Designing a nanobody against an archaeal Sm-like protein

The target is a putative snRNP Sm-like protein from Archaea: MQKPLNVLNQAINNQVIVTLKGNREYRGVLDGYDPHMNLVLKNAEELINSEVVRKLTVAIVRGDNVIYISP

The starting nanobody, numbered sequentially along its chain, is: QVQLQESGGGLVQTGGSLRLSCKASGRTSSIIVEAWSRQAPGKQREFVASISRRIGLTYYSGSVKGRFTVSRDNAKETVYLQMNDLKPEDSAVYYCAAIDDYGDVLDPDDYDYWGRGTQVTVSS

Modelled complex:
């Protein structure tokens, strides 16, 4: 069974989609993570209800808001 | 509430070095990013450097990359900015700031907590 952190490590430098509660998503290139699932994404888009509402150069996302991550 | 207190500012000659400190207190376990920004008279506040607490990633503005280093002492709840090869254009009030939820690390408007600032003056 592959450990969750190994999956994240394999996604480093790849585009990911991070889904949060409230129909909030971030899409960007995964630059870093920690065991608490805090994430850093580069060149990210913030989406609310599936619509891009802003762009972030270096997005930080607190892990306890994350529902799932799609590489 | 999180309180941030900067120290270590002062007058230094061109080419010199200075180390700034930022002590965090209060509900500091909520912080995920700490950063330095600066503001010179008549200019907008600009991002300088950041460090992601547990992730450990650092980011620098192009104007300071290679000369400034951000680091953190977890035991002391203190973030440092080592400034080397200082130039007159580095003169500004330097502010410590923190994010506790999410945002753009490079955008000062996304920071939740701010210190009062410490003056750095670089003489010719």
């Amino acid at each position: 069974m592959q450990k969750p952190l190994n999956v994240l490590n394999q996604a480093i430098n790849n585009q990911v989609i991070v889904t949060l509660k409230g129909n909030r998503e971030y899409r960007g290139v995964l630059d870093g993570y920690d065991p608490h699932m805090n994430l850093v994404l580069k060149n990210a888009e913030e989406l609310i209800n599936s619509e891009v509402v802003r762009k972030l150069t270096v997005a930080i996302v607190r892990g306890d808001n994350v529902i799932y991550i799609s590489p | 509430q999180v309180q941030l207190q900067e120290s270590g500012g002062g007058l230094v000659q061109t080419g010199g070095s200075l180390r700034l400190s930022c002590k965090a207190s209060g509900r500091t376990s909520s912080i995920i990013v700490e950063a330095w920004s600066r503001q010179a008279p008549g200019k907008q506040r600009e991002f300088v450097a950041s460090i992601s607490r547990r992730i450990g990633l650092t980011y620098y503005s192009g104007s300071v990359k290679g000369r400034f280093t951000v680091s953190r002492d977890n035991a002391k709840e203190t973030v440092y900015l080592q400034m080397n090869d200082l130039k007159p254009e580095d003169s500004a009030v330097y502010y410590c700031a923190a994010i506790d939820d999410y945002g753009d690390v490079l955008d000062p408007d996304d920071y939740d907590y701010w210190g009062r600032g410490t003056q750095v003056t670089v003489s010719s």

Every structure here, and every gain, loss or lack of change in binding, is a computed estimate rather than a measurement.

1. Problem: Leu57, in the nanobody's CDR2, rests against target Asp31 and Val40. What does the mutation Leu57→Gly do? Solution: It is predicted to diminish binding sharply, and no reliable bound arrangement emerges. Glycine probably leaves this patch of strand uncovered and loosens the loop. The starting design remains the running best.

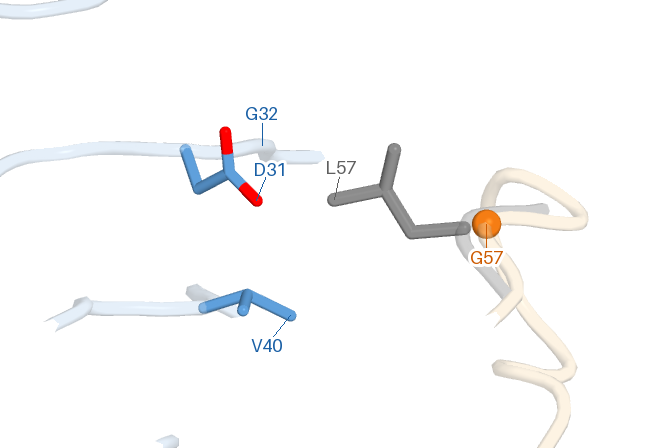
Leu57→Gly overlaid on the earlier pose near target Asp31 and Val40, with the old side chain gray, the new orange and target residues blue. These views use one predicted model apiece and draw its polar contacts as dashes; the text counts only contacts that most of the models share.

2. Problem: In CDR3, Tyr102 lies against target Arg24 and hydrogen-bonds to it. How does Tyr102→Ile fare? Solution: This variant is predicted to boost binding and becomes the running best. Isoleucine leaves Arg24 for target Tyr26 and Val61, suggesting that compact nonpolar packing is worth more here than the hydrogen bond.

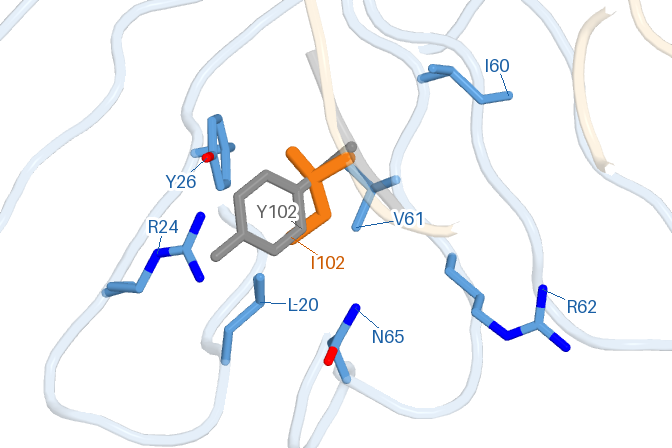
Tyr102→Ile with target Arg24, Tyr26 and Val61.

3. Problem: The nanobody's Arg54, in CDR2, touches target Asp34 and His36. What follows from Arg54→Ser? Solution: A boost in binding is predicted, and Ser54 is carried forward. Serine gives up His36 but hydrogen-bonds to Asp34 while staying against it. Its short hydroxyl side chain may meet the carboxylate more neatly than a long, flexible arginine.

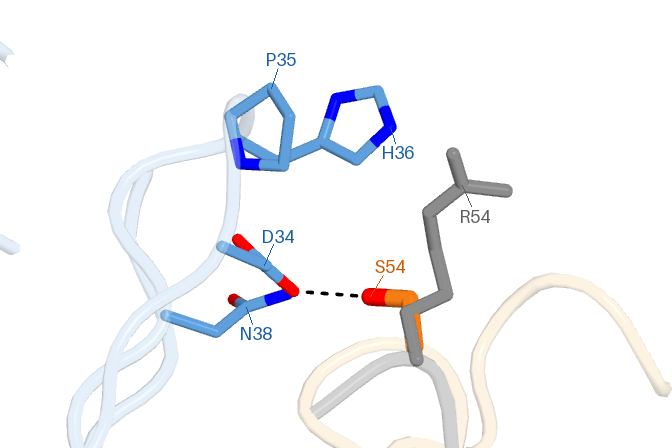
Arg54→Ser with target Asp34 and His36.

4. Problem: Ile55 of CDR2 contacts target Gly32, Tyr33, Asp34, Asn38, Leu39 and Val40. What is the effect of Ile55→Leu? Solution: Predicted binding is greatly diminished, with no trustworthy placement of the nanobody, so Ile55 stays. The two residues are isomers, which suggests that the site depends on shape, particularly isoleucine's branch next to the backbone.

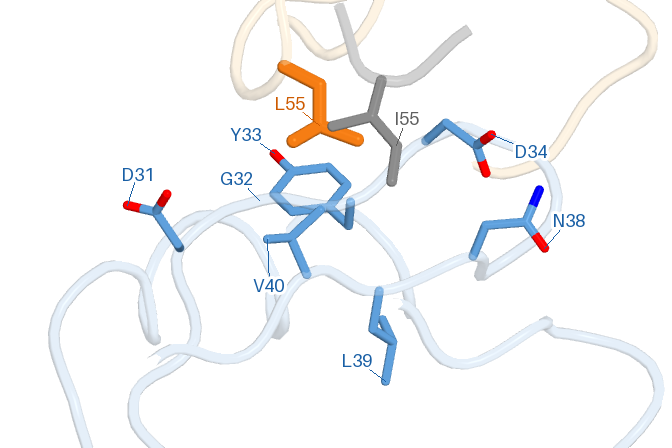
Ile55→Leu with target Gly32, Tyr33, Asp34 and Asn38.

5. Problem: Leu106 in CDR3 sits on target Thr57 and Val58. How does Leu106→Tyr compare with the running best? Solution: It is predicted to diminish binding steeply and is dropped. Tyrosine touches the same pair, while the nanobody's Ile102 loses target Val61. The larger ring may shift the loop, but the contacts do little to explain so large a loss.

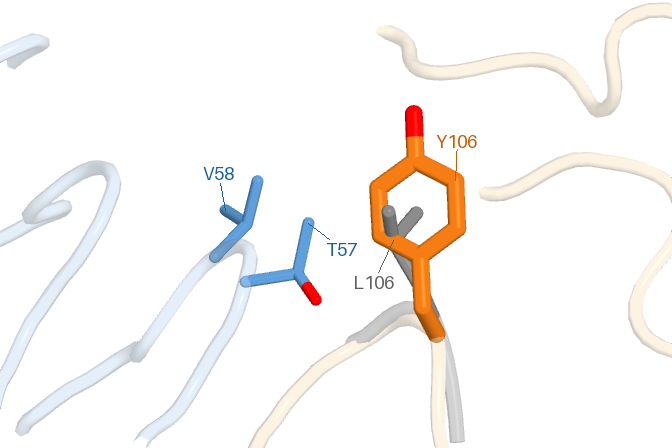
Leu106→Tyr with target Thr57 and Val58.

6. Problem: Ile102 lies against target Tyr26 and Val61. With Ser54 now in the nanobody, what does the reversal Ile102→Tyr do? Solution: Binding is predicted to diminish markedly, so isoleucine remains. Tyrosine hydrogen-bonds to target Arg24 and touches both it and Tyr26, but misses Val61, and the nanobody's Asp100 loses its backbone hydrogen bond to target Arg62. Again, a compact side chain seems to seat CDR3 better.

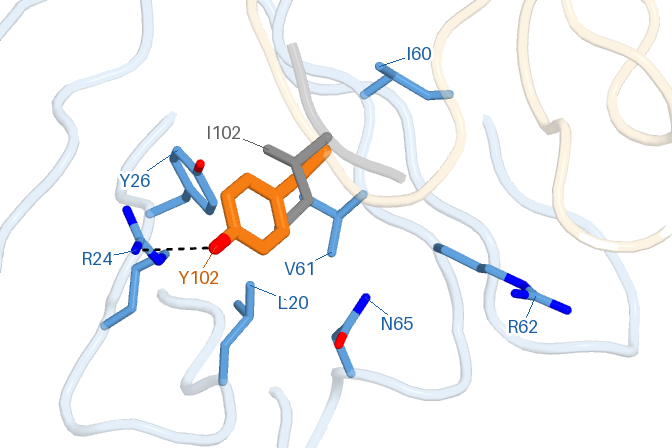
Ile102→Tyr with target Arg24, Tyr26, Val61 and Arg62.

7. Problem: Tyr59 of CDR2 hydrogen-bonds to target Asp31 and covers target Val40 and Val58. What comes of Tyr59→Leu? Solution: The mutation is predicted to diminish binding strongly and is not kept. Leucine retains only Val58, and the nanobody's Ile55, Leu57 and Ile99 each lose a contact. Tyrosine's ring and hydroxyl probably steady its neighbours by bridging the nonpolar surface and the acid.

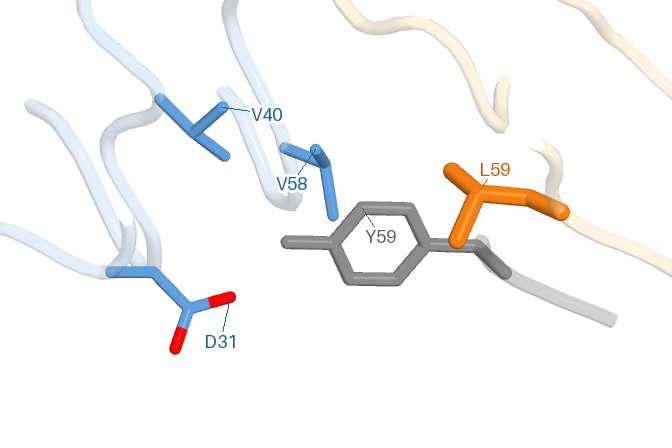
Tyr59→Leu with target Asp31, Val40 and Val58.

8. Problem: Ile32 in CDR1 touches target Ile60 and Arg62, while Ser52 in CDR2 only grazes target Val40 and Ile60. What do Ile32→Leu and Ser52→Val do together? Solution: The pair is predicted to boost binding, giving a new running best. Leu32 adds target Asn38 to its contacts, and Val52 settles onto Val40. Meanwhile the nanobody's Ile55 and Tyr59 leave Val40, and Ile55 also leaves target Leu39. Nonpolar packing may be better distributed, though neither mutation can be credited alone.

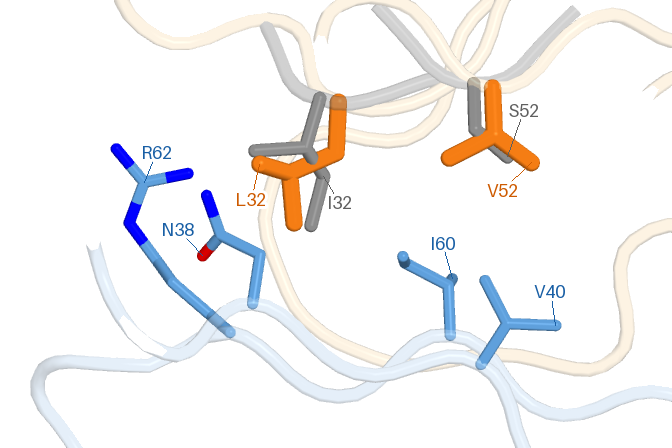
Ile32→Leu and Ser52→Val with target Asn38, Val40, Ile60 and Arg62.

9. Problem: Ser30 of CDR1 hydrogen-bonds through its backbone to target Arg62. How does Ser30→Tyr turn out? Solution: Predicted binding is essentially unchanged, and the running best stands. Tyrosine keeps the bond and adds no contact, as is plausible where the main chain does the work.

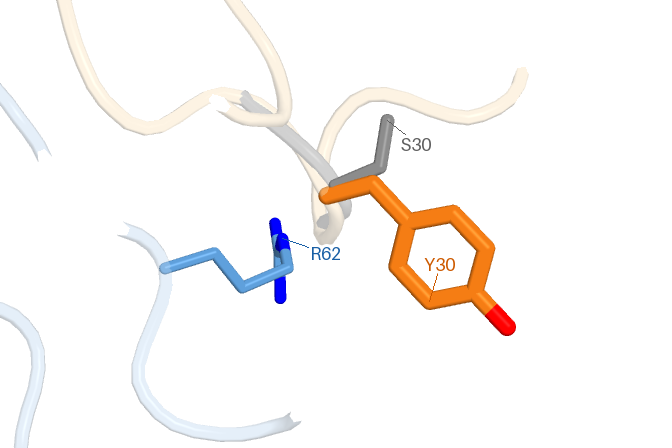
Ser30→Tyr with target Arg62.

10. Problem: Asp100 in CDR3 also makes a backbone hydrogen bond to target Arg62. What about Asp100→Glu? Solution: Binding is predicted to hold steady, and Asp100 is retained. The bond survives, and the nanobody's Ile102 regains a contact with target Val61 that had lapsed. The longer acid finds no new partner, which may explain the lack of effect.

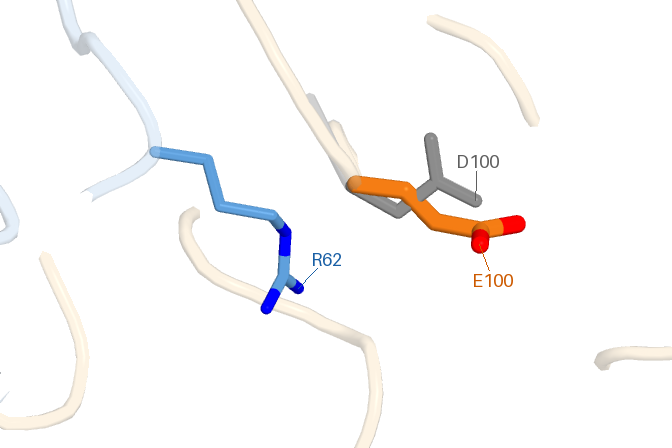
Asp100→Glu with target Arg62.

11. Problem: Leu32 nestles against target Asn38, Ile60 and Arg62. What happens with Leu32→Phe? Solution: This variant is predicted to diminish binding severely and is set aside. Phenylalanine loses Ile60, and the nanobody's Ser30 loses its bond to Arg62, although Ile55 regains target Leu39. The ring is probably too bulky to let CDR1 lie close.

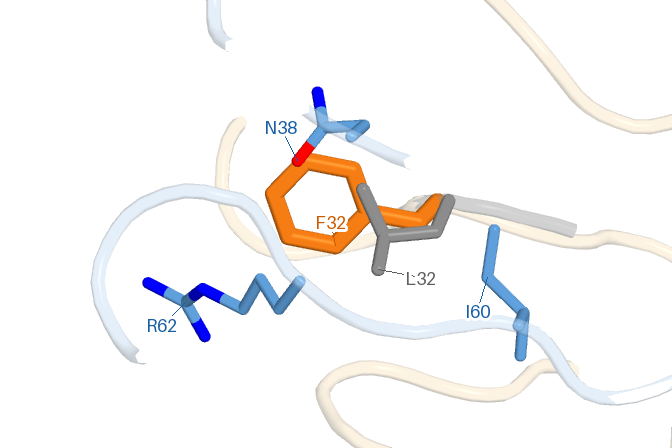
Leu32→Phe with target Asn38, Ile60 and Arg62.

12. Problem: In CDR3, Asp101 pairs backbone to backbone with target Arg62 and hydrogen-bonds to target Asn65. Asp104 touches target Leu56 and Thr57 and hydrogen-bonds to the backbone of target Thr57 and Val58. What results from Asp101→Asn with Asp104→Leu? Solution: Predicted binding diminishes sharply, so both aspartates stay. Asn101 keeps only Asn65 and Leu104 only Leu56, while the nanobody's Val105 picks up target Ala59. Leucine's side chain cannot accept hydrogen bonds, and the lost bonds probably loosen CDR3, but the two mutations' effects cannot be separated.

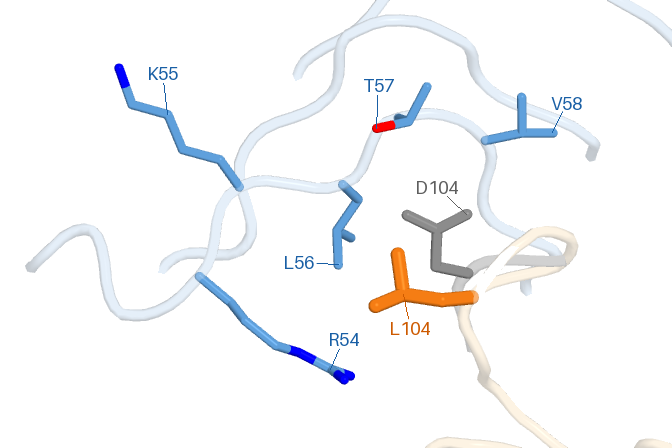
Asp104→Leu with target Leu56, Thr57 and Val58.

13. Problem: Asp101 holds target Arg62 by its backbone and also bonds to Asn65, in a target helix. What does Asp101→Ile do alone? Solution: It is predicted to diminish binding and is discarded. The backbone pairing persists, but the Asn65 bond disappears, suggesting that a polar side chain is useful here.

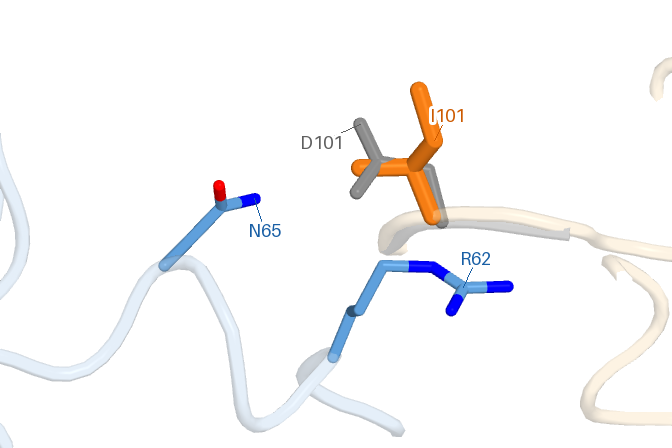
Asp101→Ile with target Arg62 and Asn65.

14. Problem: Val105 of CDR3 forms a main-chain hydrogen bond with target Val58 and rests on Val58 and Ile60. How does Val105→Asn fare? Solution: The prediction is for greatly diminished binding, with no dependable docking, and valine stays. Asparagine probably suits neither this nonpolar surface nor the strand-like backbone that valine favors.

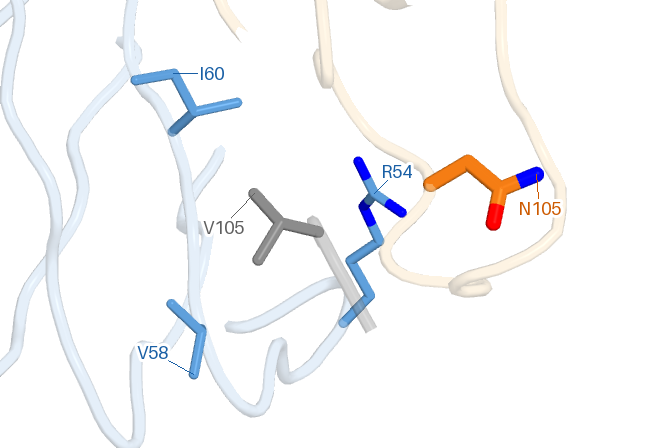
Val105→Asn overlaid on the earlier pose near target Val58 and Ile60.

15. Problem: Ile102 touches target Tyr26, and neighbouring Gly103 pairs its backbone with that of target Ile60. What follows from Ile102→Val plus Gly103→Ala? Solution: Together they are predicted to diminish binding, and neither is adopted. Both contacts survive and the nanobody's Tyr59 regains target Val40, but its Ile99 leaves Ile60 and its Asp101 loses the bonds to target Arg62 and Asn65. Either mutation might have nudged CDR3 out of position.

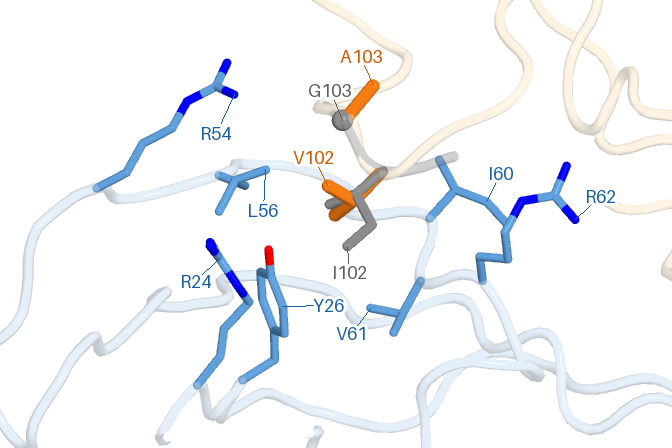
Ile102→Val and Gly103→Ala with target Tyr26, Ile60 and Arg62.

16. Problem: Ser30's backbone bonds to target Arg62, and Leu32 contacts target Asn38, Ile60 and Arg62. What is the effect of Ser30→Lys with Leu32→Val? Solution: Little change in binding is predicted, so the running best holds. Lys30 merely brushes Arg62, and Val32 keeps Ile60 and Arg62 but not Asn38. The nanobody's Ile55 and Ile102 gain target Leu39 and Val61 respectively, while its Asp101 nears the like charge of target Asp64. Gains and losses may cancel.

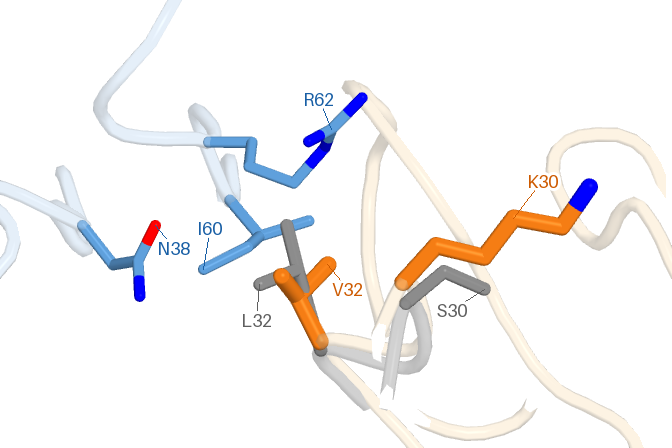
Ser30→Lys and Leu32→Val with target Asn38, Ile60 and Arg62.

17. Problem: Ser29 in CDR1 has no lasting target contact, whereas Ile99 in CDR3 leans on target Ile60. What do Ser29→Leu and Ile99→Val do? Solution: Binding is predicted to diminish, and the variant is dropped. Leu29 also finds no steady partner, and the shorter Val99 hardly reaches Ile60. Thinner packing is a plausible cause, though an indirect effect of Leu29 cannot be excluded.

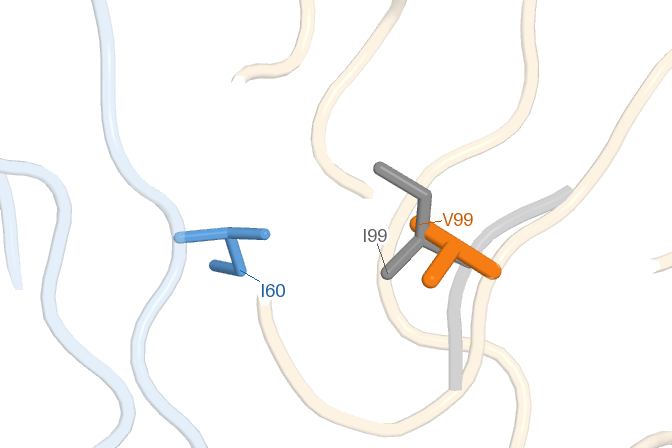
Ile99→Val with target Ile60.

18. Problem: Leu32 still meets target Asn38, Ile60 and Arg62. How does Leu32→Tyr compare? Solution: It is predicted to diminish binding heavily, so leucine remains. Like phenylalanine, tyrosine loses Ile60 while the nanobody's Ile55 gains target Leu39. Both Ser30 and Asp101 of the nanobody lose backbone bonds to Arg62, reinforcing the inference that rings crowd this site.

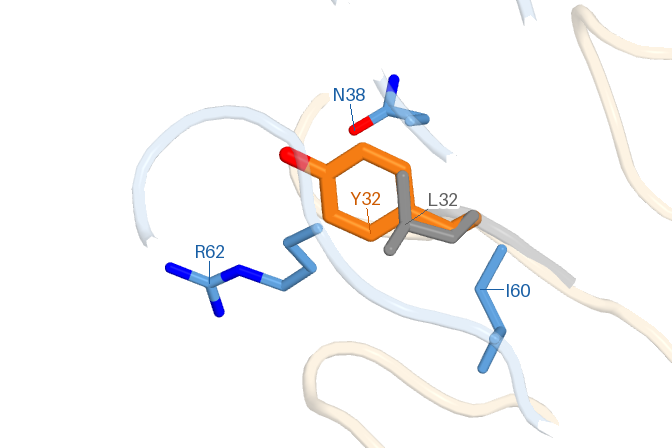
Leu32→Tyr with target Asn38, Ile60 and Arg62.

19. Problem: The nanobody's Glu34, in CDR1, makes no steady target contact, and its Leu57 lies on target Asp31 and Val40. What comes of Glu34→Met with Leu57→Lys? Solution: Predicted binding stays about level, and the running best is unchanged. Met34 remains unengaged. Lys57 lies against Asp31 and forms a salt bridge with it but loses Val40, and the nanobody's Ile55 loses target Tyr33. The charge pair may offset the lost packing, something glycine could not do.

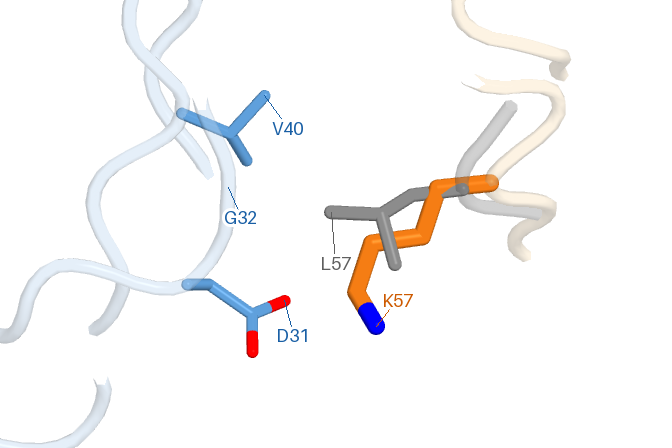
Leu57→Lys with target Asp31 and Val40.

The best design overall is variant 8, carrying Ile32→Leu, Ser52→Val, Arg54→Ser and Tyr102→Ile. It is predicted to bind far better than the start, with a confidently modelled interface: QVQLQESGGGLVQTGGSLRLSCKASGRTSSILVEAWSRQAPGKQREFVASIVRSIGLTYYSGSVKGRFTVSRDNAKETVYLQMNDLKPEDSAVYYCAAIDDIGDVLDPDDYDYWGRGTQVTVSS

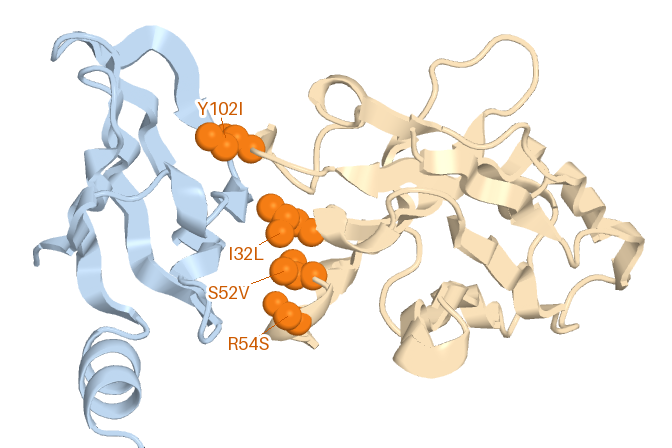
The final complex, with the target pale blue, the nanobody pale orange and the side chains that differ from the start as orange spheres.

The predictions favor a CDR3 that runs along the target from Val58 to Arg62, held by backbone bonds from nanobody Asp101, Gly103 and Val105. Hydrogen-bonding side chains at 101 and 104 fasten it to target Asn65 and the Thr57–Val58 backbone. Aliphatic nanobody residues supply the packing: Leu32, Ile99 and Val105 on target Ile60, Ile102 on target Tyr26, and Leu106 on target Thr57 and Val58.

In CDR2, the predictions favor Ile55 against target residues 32–34, and Ser54 and Tyr59 offering hydroxyls to target Asp34 and Asp31. Nanobody position 57 needs a side chain that reaches Asp31, and Val52, gained alongside Leu32, covers target Val40. Nanobody positions 30 and 100 tolerate the single substitutions tried.

The changes to avoid, by these predictions, are aromatic rings at nanobody positions 32, 102 and 106, leucine at 55 or 59, glycine at 57, isoleucine at 101 and asparagine at 105.